The target was linear gramicidin synthase subunit D from Enterobacterales, possibly a single domain of it.

Target sequence: MLFITGVTGFLGGAVLEKILTSNSSVKLLLLARASDPQQGLERVRDNMRKFKVSEETLAALSEENILIGDLSQPEGFLNDPRLEQVTHVLNCAAVASFGNNPLIWKVNVEGTLALARRMNQVAGLQRFLHVGTAMSCTPEQDSLVAEKRGVQRKRRASGGIYVFEIHH

Starting minibinder sequence: KKPKFDYILIMPDEKDGELIIFILNTDQIEAFLEAKTDEELEKVKEKYAKEFKKETGVDLDFPLAKKIKKFFDENPELRELFEEFR

Backbone model:
């Protein structure tokens, strides 16, 4: 099973769009901030609609794919028993928090460490992929550039990173 | 046996505004961290250049190797994450 964080963000959403539009049969667990699994599912589907994913394709997602949680409060989801079935983690949530708020950055790094420590205890874990960004421009300029290039970079990254883990 | 760890580093290309995505494993991250001189960093670049080109499609030149090293040197909290999978 593949556990993905940050699926309501740009990069995590771009990766999920490629999974959903491929012929992959990978089982998905998706971290979402929501009050309940139905709200979480709708938030993920709404983000997929921004990537022009069809409603027929979105029907492949259900509430069973949703883990309610927040990387800034990892104790809220790290005890979920479905995590014991995870073989691959794709952590995109840290990229979504690279805004101009240093406190949010620090909290998400600490949450990422808690996630990594928890997942390192999962007997079936094979790979942990962490996405980070080195921003050298103003946050406003970087956000615009990253949004435009997320589509371009998804073609490069999904071919190199995700395809390797899903097909082999 | 420990799980494999990959650091996916996204950097803006200053020349044309495109994003460059780097995929770094624990051996590569450690090699960048341990290089103390430009001569040592040149050796790290040469050691990994072929693998880097094959996996990312990006040529690992010396200016780029310096940017990667600077990123990890300036973000010591990310070392704790890398250490979980060493």
């Amino acid at each position: 099973m593949l556990f993905i964080t940050g699926v309501t963000g740009f990069l995590g959403g771009a990766v999920l769009e490629k999974i959903l539009t491929s012929n992959s049969s990978v089982k998905l667990l998706l971290l979402a901030r929501a009050s309940d699994p139905q709200q979480g599912l709708e938030r993920v589907r709404d983000n997929m609609r921004k990537f022009k994913v069809s409603e027929e394709t979105l029907a492949a997602l259900s509430e069973e794919n949703i883990l309610i949680g927040d990387l800034s409060q990892p104790e809220g989801f790290l005890n979920d028993p479905r995590l014991e079935q995870v073989t691959h983690v794709l952590n995109c949530a840290a990229v979504a928090s690279f805004g101009n708020n240093p406190l949010i950055w620090k909290v998400n790094v600490e949450g990422t460490l808690a996630l990594a420590r928890r997942m390192n205890q999962v007997a079936g874990l094979q790979r942990f992929l962490h996405v980070g960004t080195a921003m050298s421009c103003t946050p406003e300029q970087d956000s615009l550039v990253a949004e435009k290039r997320g589509v371009q970079r998804k073609r490069r990254a999904s071919g190199g990173i995700y395809v390797f883990e899903i097909h082999h | 046996k420990k799980p494999k760890f990959d650091y996916i580093l996204i950097m803006p290309d200053e020349k044309d505004g495109e994003l460059i995505i780097f995929i770094l494993n624990t051996d590569q991250i450690e090699a960048f961290l341990e290089a103390k001189t430009d001569e040592e960093l040149e050796k790290v670049k040469e050691k990994y250049a072929k693998e880097f080109k094959k996996e990312t499609g990006v040529d690992l030149d010396f200016p780029l190797a310096k940017k990667i090293k600077k990123f990890f040197d300036e973000n010591p909290e990310l070392r704790e994450l890398f250490e979980e999978f060493r």

All structures and binding changes described here were computed predictions, not laboratory measurements.

The first trial put isoleucine in place of the binder's Glu84, and predicted binding was unchanged. This fourth-helix position gave up a salt bridge to target Arg117 but kept touching it and added packing against Ala116 and Asn120, perhaps an even trade. The starting design remained the baseline, which only an improvement would replace.

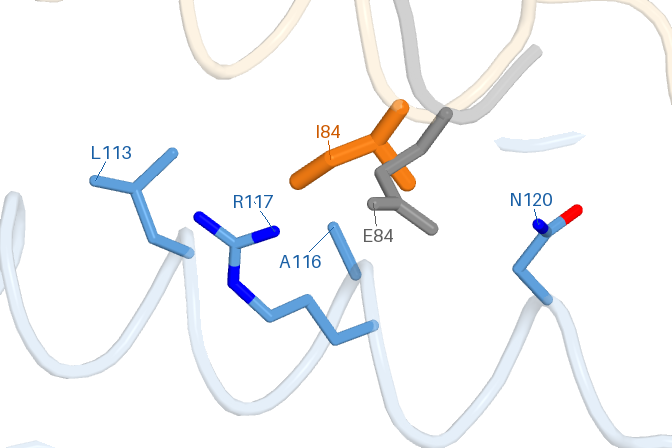
Isoleucine (orange) in place of Glu84 (gray), with target Leu113, Ala116, Arg117 and Asn120 (blue). Throughout, dashed lines are the polar contacts of just the one model drawn; the discussion ignores those that don't recur across predictions.

Leucine in place of Pro3, with aspartate in place of Lys4, was predicted to be severely damaging. Leu3 reached target Asn120, but position 4, in the binder's first strand, lost its backbone hydrogen bond to target Gln126. The strand pairing may have frayed, though neither substitution was tested alone.

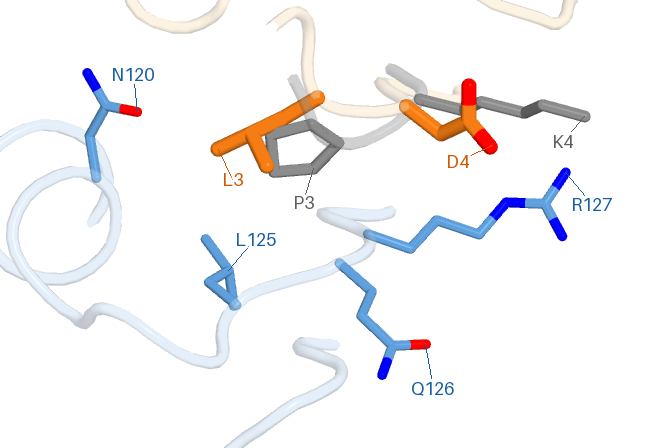
Leucine and aspartate in place of Pro3 and Lys4, with target Asn120, Leu125, Gln126 and Arg127.

Glutamine in place of Asp13 was predicted to be tolerated. Neither side chain at this first-strand position held a lasting contact with the target.

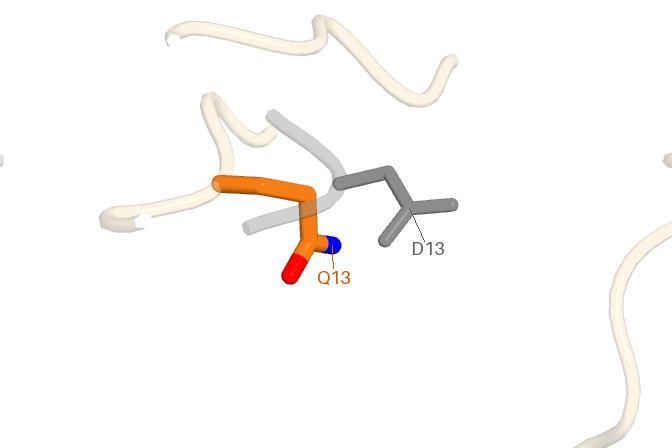
Glutamine in place of Asp13, with no target residue nearby.

The next trial combined leucine in place of Asp6, valine in place of Ile20 and alanine in place of Ile21, and predicted binding fell sharply. Asp6 had formed a salt bridge with target Arg127, while the two second-strand isoleucines had no stable target contacts. The variant could not be placed reliably, leaving the cause unclear.

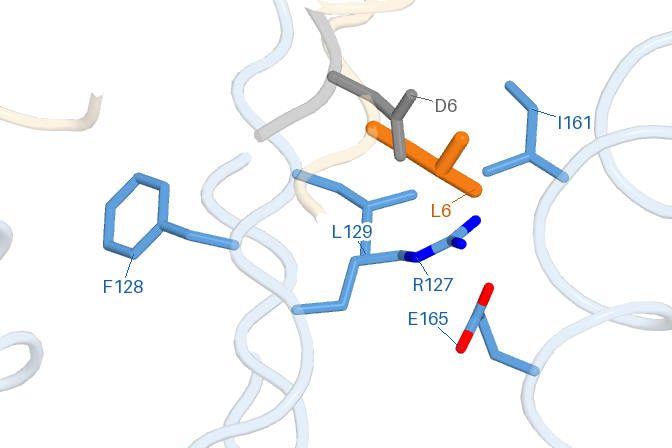
Leucine in place of Asp6, overlaid on the earlier pose, with target Arg127, Phe128 and Leu129.

Tyrosine in place of Phe71 was predicted to be advantageous and entered the baseline. From the third helix, phenylalanine had rested against Ala134 in a target loop; tyrosine also reached Thr133 as the binder shifted. Keeping the ring while adding a hydroxyl may have suited this partly polar loop.

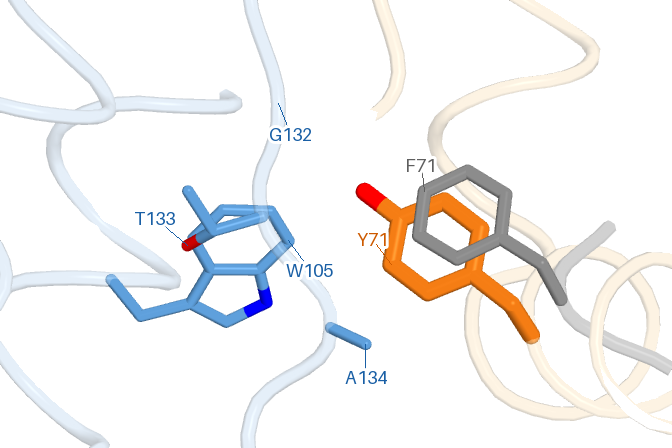
Tyrosine in place of Phe71, with target Trp105, Gly132, Thr133 and Ala134.

Lysine in place of both Tyr71 and Glu77 greatly reduced predicted binding. Lys71 hydrogen-bonded to the backbone of target Thr133, and Lys77, in the fourth helix, gained a salt bridge to target Glu110. The ring's packing against the loop was gone, however, and the polar gains apparently did not compensate.

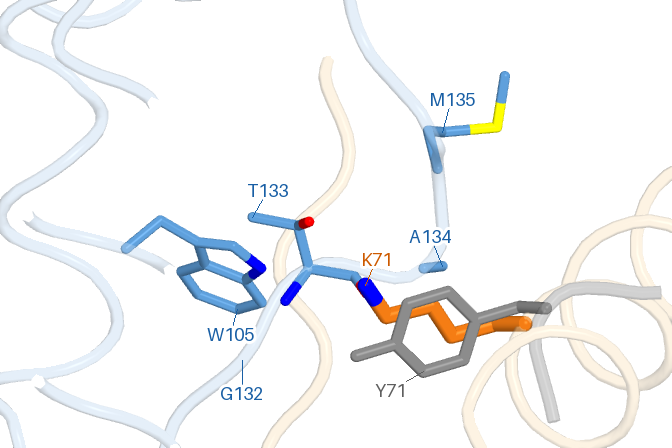
Lysine in place of Tyr71, with target Trp105, Thr133 and Ala134.

With glutamate in place of Lys4 and alanine in place of Ile21, predicted binding held level. Glu4 turned a like-charge pairing with target Arg127 into a salt bridge and kept its backbone bonds, while position 21 lost a glancing contact with target Arg155. Despite the better charge match, the pair was not carried forward.

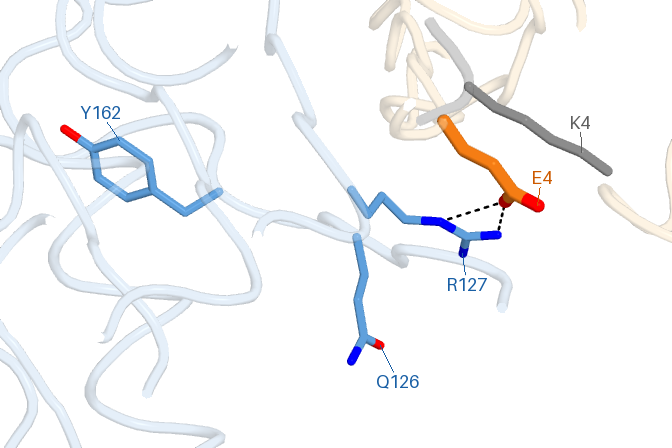
Glutamate in place of Lys4, with target Gln126, Arg127 and Tyr162.

Phenylalanine in place of Tyr7, together with asparagine in place of Tyr71, was predicted to impair binding heavily. Phe7 preserved the contacts with target His130 and Gly132. Asn71 still touched target Ala134 but exchanged packing on Thr133 for a hydrogen bond to its backbone. This again suggested a role for the ring at 71, although neither trial isolated its removal.

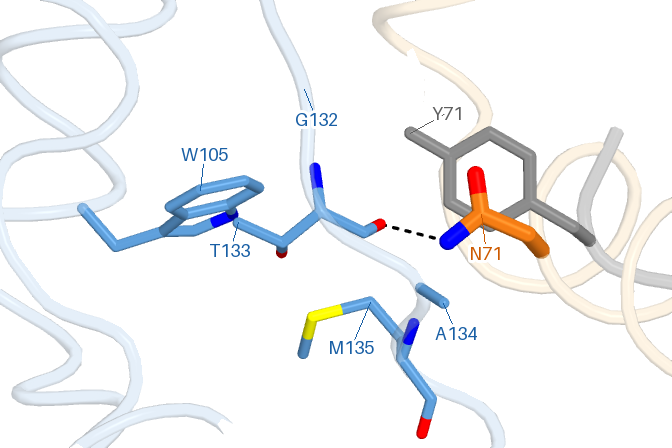
Asparagine in place of Tyr71, with target Trp105, Thr133 and Ala134.

Glutamate in place of Lys54 made little predicted difference. This second-helix position did not engage the target with either charge.

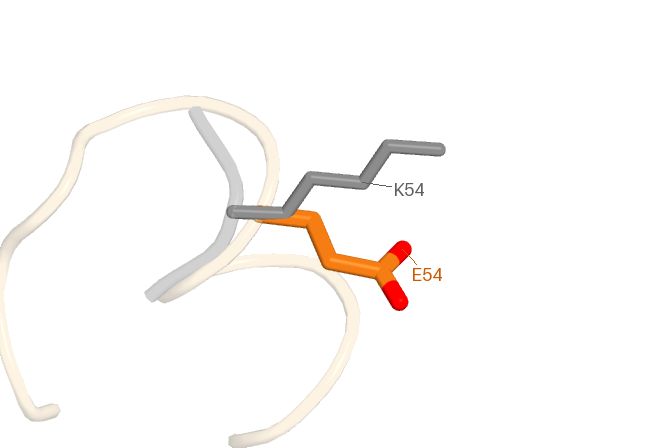
Glutamate in place of Lys54, overlaid on the new pose, with no target residue nearby.

A trial of glutamate in place of Lys4, leucine in place of Asp6 and isoleucine in place of Glu84 improved predicted binding, and all three joined the baseline. Glu4 took over the salt bridge to target Arg127 from position 6. Leu6 kept the backbone pairing and offered target Leu129 a nonpolar neighbour. Ile84 traded its position's salt bridge for broader packing along the target helix, on Leu113, Ala116, Arg117 and Asn120. Each substitution had appeared before without benefit, so the combination may have mattered: moving the acid to position 4 plausibly freed position 6 to be hydrophobic.

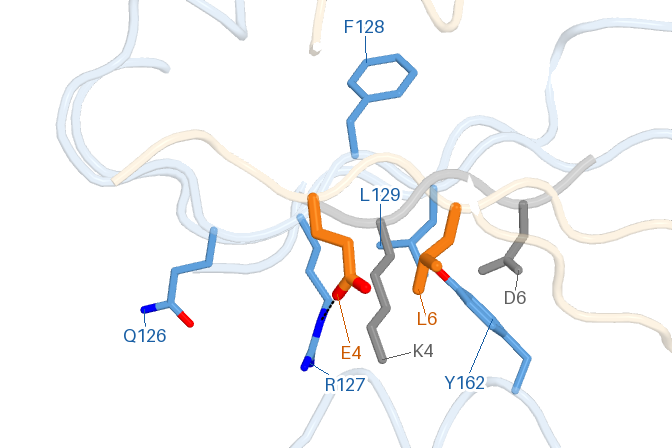
Glutamate and leucine in place of Lys4 and Asp6, with target Gln126, Arg127, Phe128 and Leu129.

Valine in place of Phe85 was predicted to be highly damaging. The ring, at the end of the fourth helix, had lain against target Ala116, Asn120 and Phe128. Valine only grazed the first two, and the binder's Ile84 also lost its packing on Asn120. Valine was probably too small to fill the site.

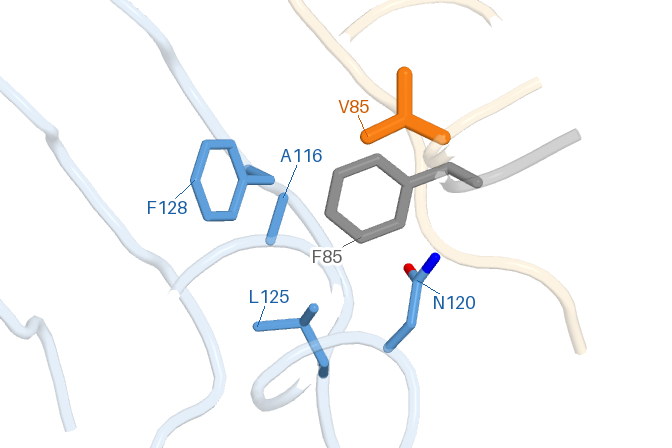
Valine in place of Phe85, with target Ala116, Asn120, Leu125 and Phe128.

Leucine in place of Glu30, with isoleucine in place of Phe52, was predicted to improve binding, giving a new baseline. These positions, in the first and second helices, had no persistent target contact before or after. As the pose adjusted, the binder's Asn75 met target Trp105 and its Glu77 hydrogen-bonded to the same residue, while Tyr71 left target Thr133. The effect was presumably indirect, perhaps through the binder's own packing.

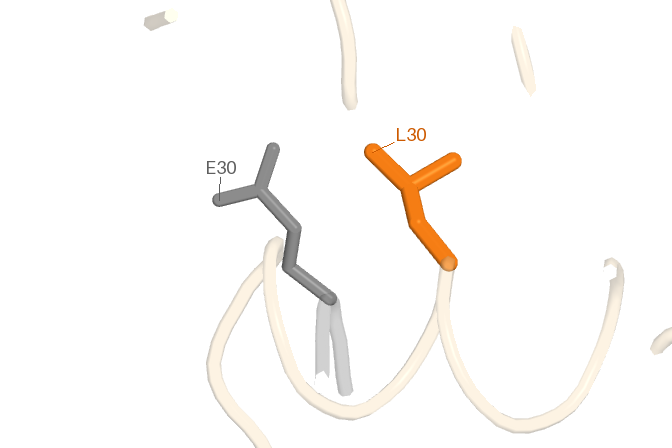
Leucine in place of Glu30, with no target residue nearby.

Aspartate in place of Glu4 and glutamine in place of Phe5 reduced predicted binding steeply. Asp4 retained the backbone bonds and the salt bridge to target Arg127. Phe5 had covered target Phe128 and His130, whereas Gln5 merely brushed Phe128, and the binder's Ile8 came away from target Leu129. Losing the ring seemed the likelier cause.

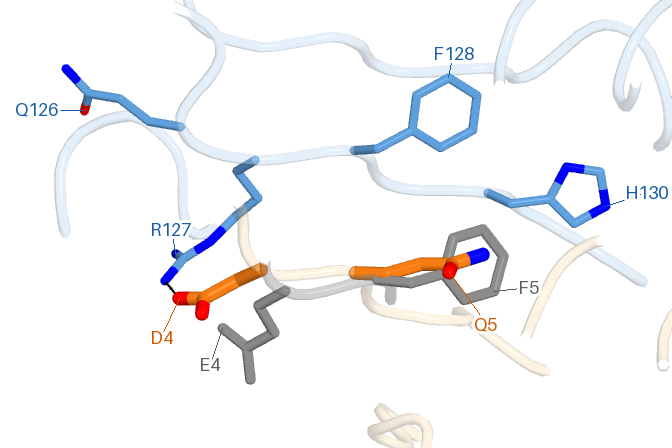
Aspartate and glutamine in place of Glu4 and Phe5, with target Gln126, Arg127, Phe128 and His130.

Lysine in place of Glu55 was predicted to be tolerated, without advantage. This second-helix position stayed out of the interface, although a shift brought the binder's Ile23 against target Ile166.

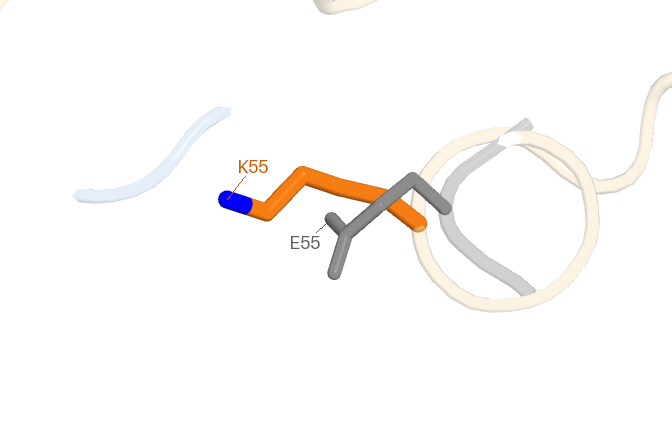
Lysine in place of Glu55, overlaid on the new pose, with no target residue nearby.

Leucine in place of Glu4, serine in place of Tyr7 and glutamine in place of Glu80 were together predicted to impair binding. Positions 4 and 80 lost their salt bridges to target Arg127 and Arg117, respectively. Ser7 only skimmed target His130, where tyrosine had lain across His130 and Gly132. Any of these losses could have contributed.

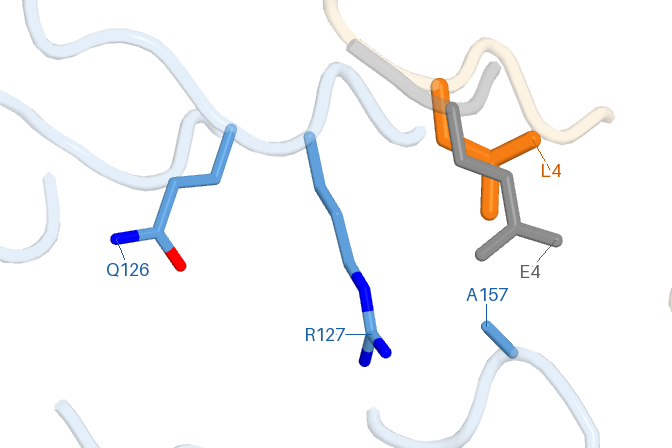
Leucine in place of Glu4, overlaid on the new pose, with target Gln126, Arg127 and Ala157.

With tyrosine in place of Leu6, aspartate in place of Lys15 and glutamate in place of Leu81, predicted binding was reduced. Tyr6 kept its position's contacts and added target Arg127, while loop position 15 stayed unengaged. Glu81 hydrogen-bonded to target His130 but lost Leu113, and the binder's Glu80 lost its salt bridge. Placing a charge in a largely nonpolar helix contact may have been costly.

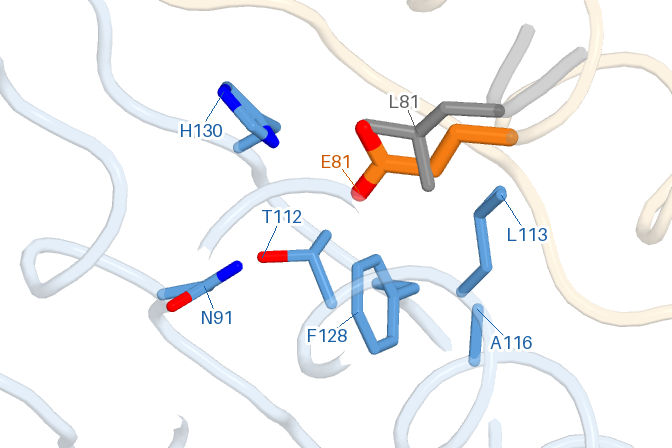
Glutamate in place of Leu81, with target Thr112, Leu113, Phe128 and His130.

Valine in place of Ile20, with methionine in place of Leu64, left predicted binding unchanged, and the baseline stood. Neither the second-strand nor the third-helix position made a lasting target contact.

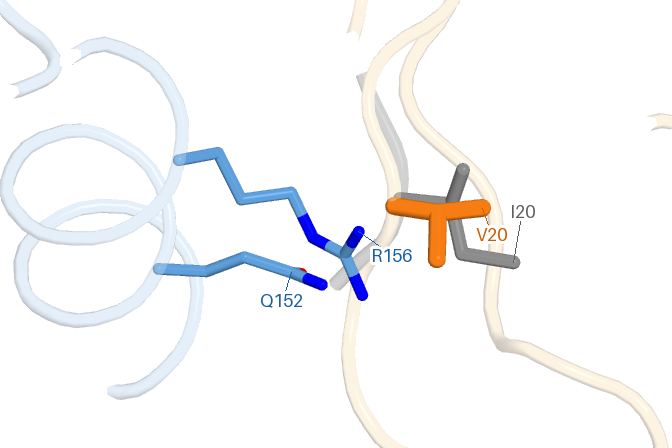
Valine in place of Ile20, overlaid on the new pose, with target Gln152 and Arg156.

The best design carried Glu4, Leu6, Leu30, Ile52, Tyr71 and Ile84, and its predicted binding was greatly improved over the start.

Final sequence: KKPEFLYILIMPDEKDGELIIFILNTDQILAFLEAKTDEELEKVKEKYAKEIKKETGVDLDFPLAKKIKKYFDENPELRELFEIFR

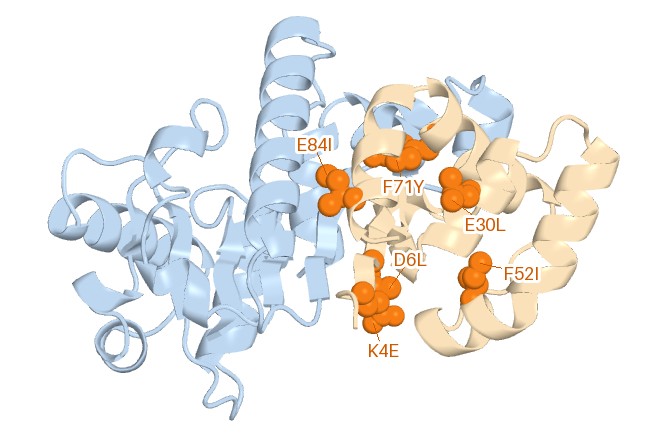
The final complex, with the target pale blue, the binder pale orange and the substituted side chains as orange spheres.

The predictions favored a binder whose first strand paired with the target backbone from Gln126 to Ala134 through positions 4, 6, 8 and 10. Along it, the preferred combination was glutamate at 4 for target Arg127, leucine at 6 for target Leu129, and aromatic rings at 5 and 7 beside target His130. The binder's Ile8 and Ile10 added nonpolar packing but were never varied. At binder position 71, tyrosine fared best against the target's Ala134 loop.

On the binder's fourth helix, the predictions favored hydrophobic residues at 81 and 84, an acid at 80 facing target Arg117 and, most clearly, a large ring at 85. Much of the other evidence came from grouped substitutions, including the apparently indirect gain with Leu30 and Ile52. The changes to avoid were exchanging interface rings for small or polar side chains and putting a charge at 81: variants that did so had reduced predicted binding even when they gained hydrogen bonds or a salt bridge.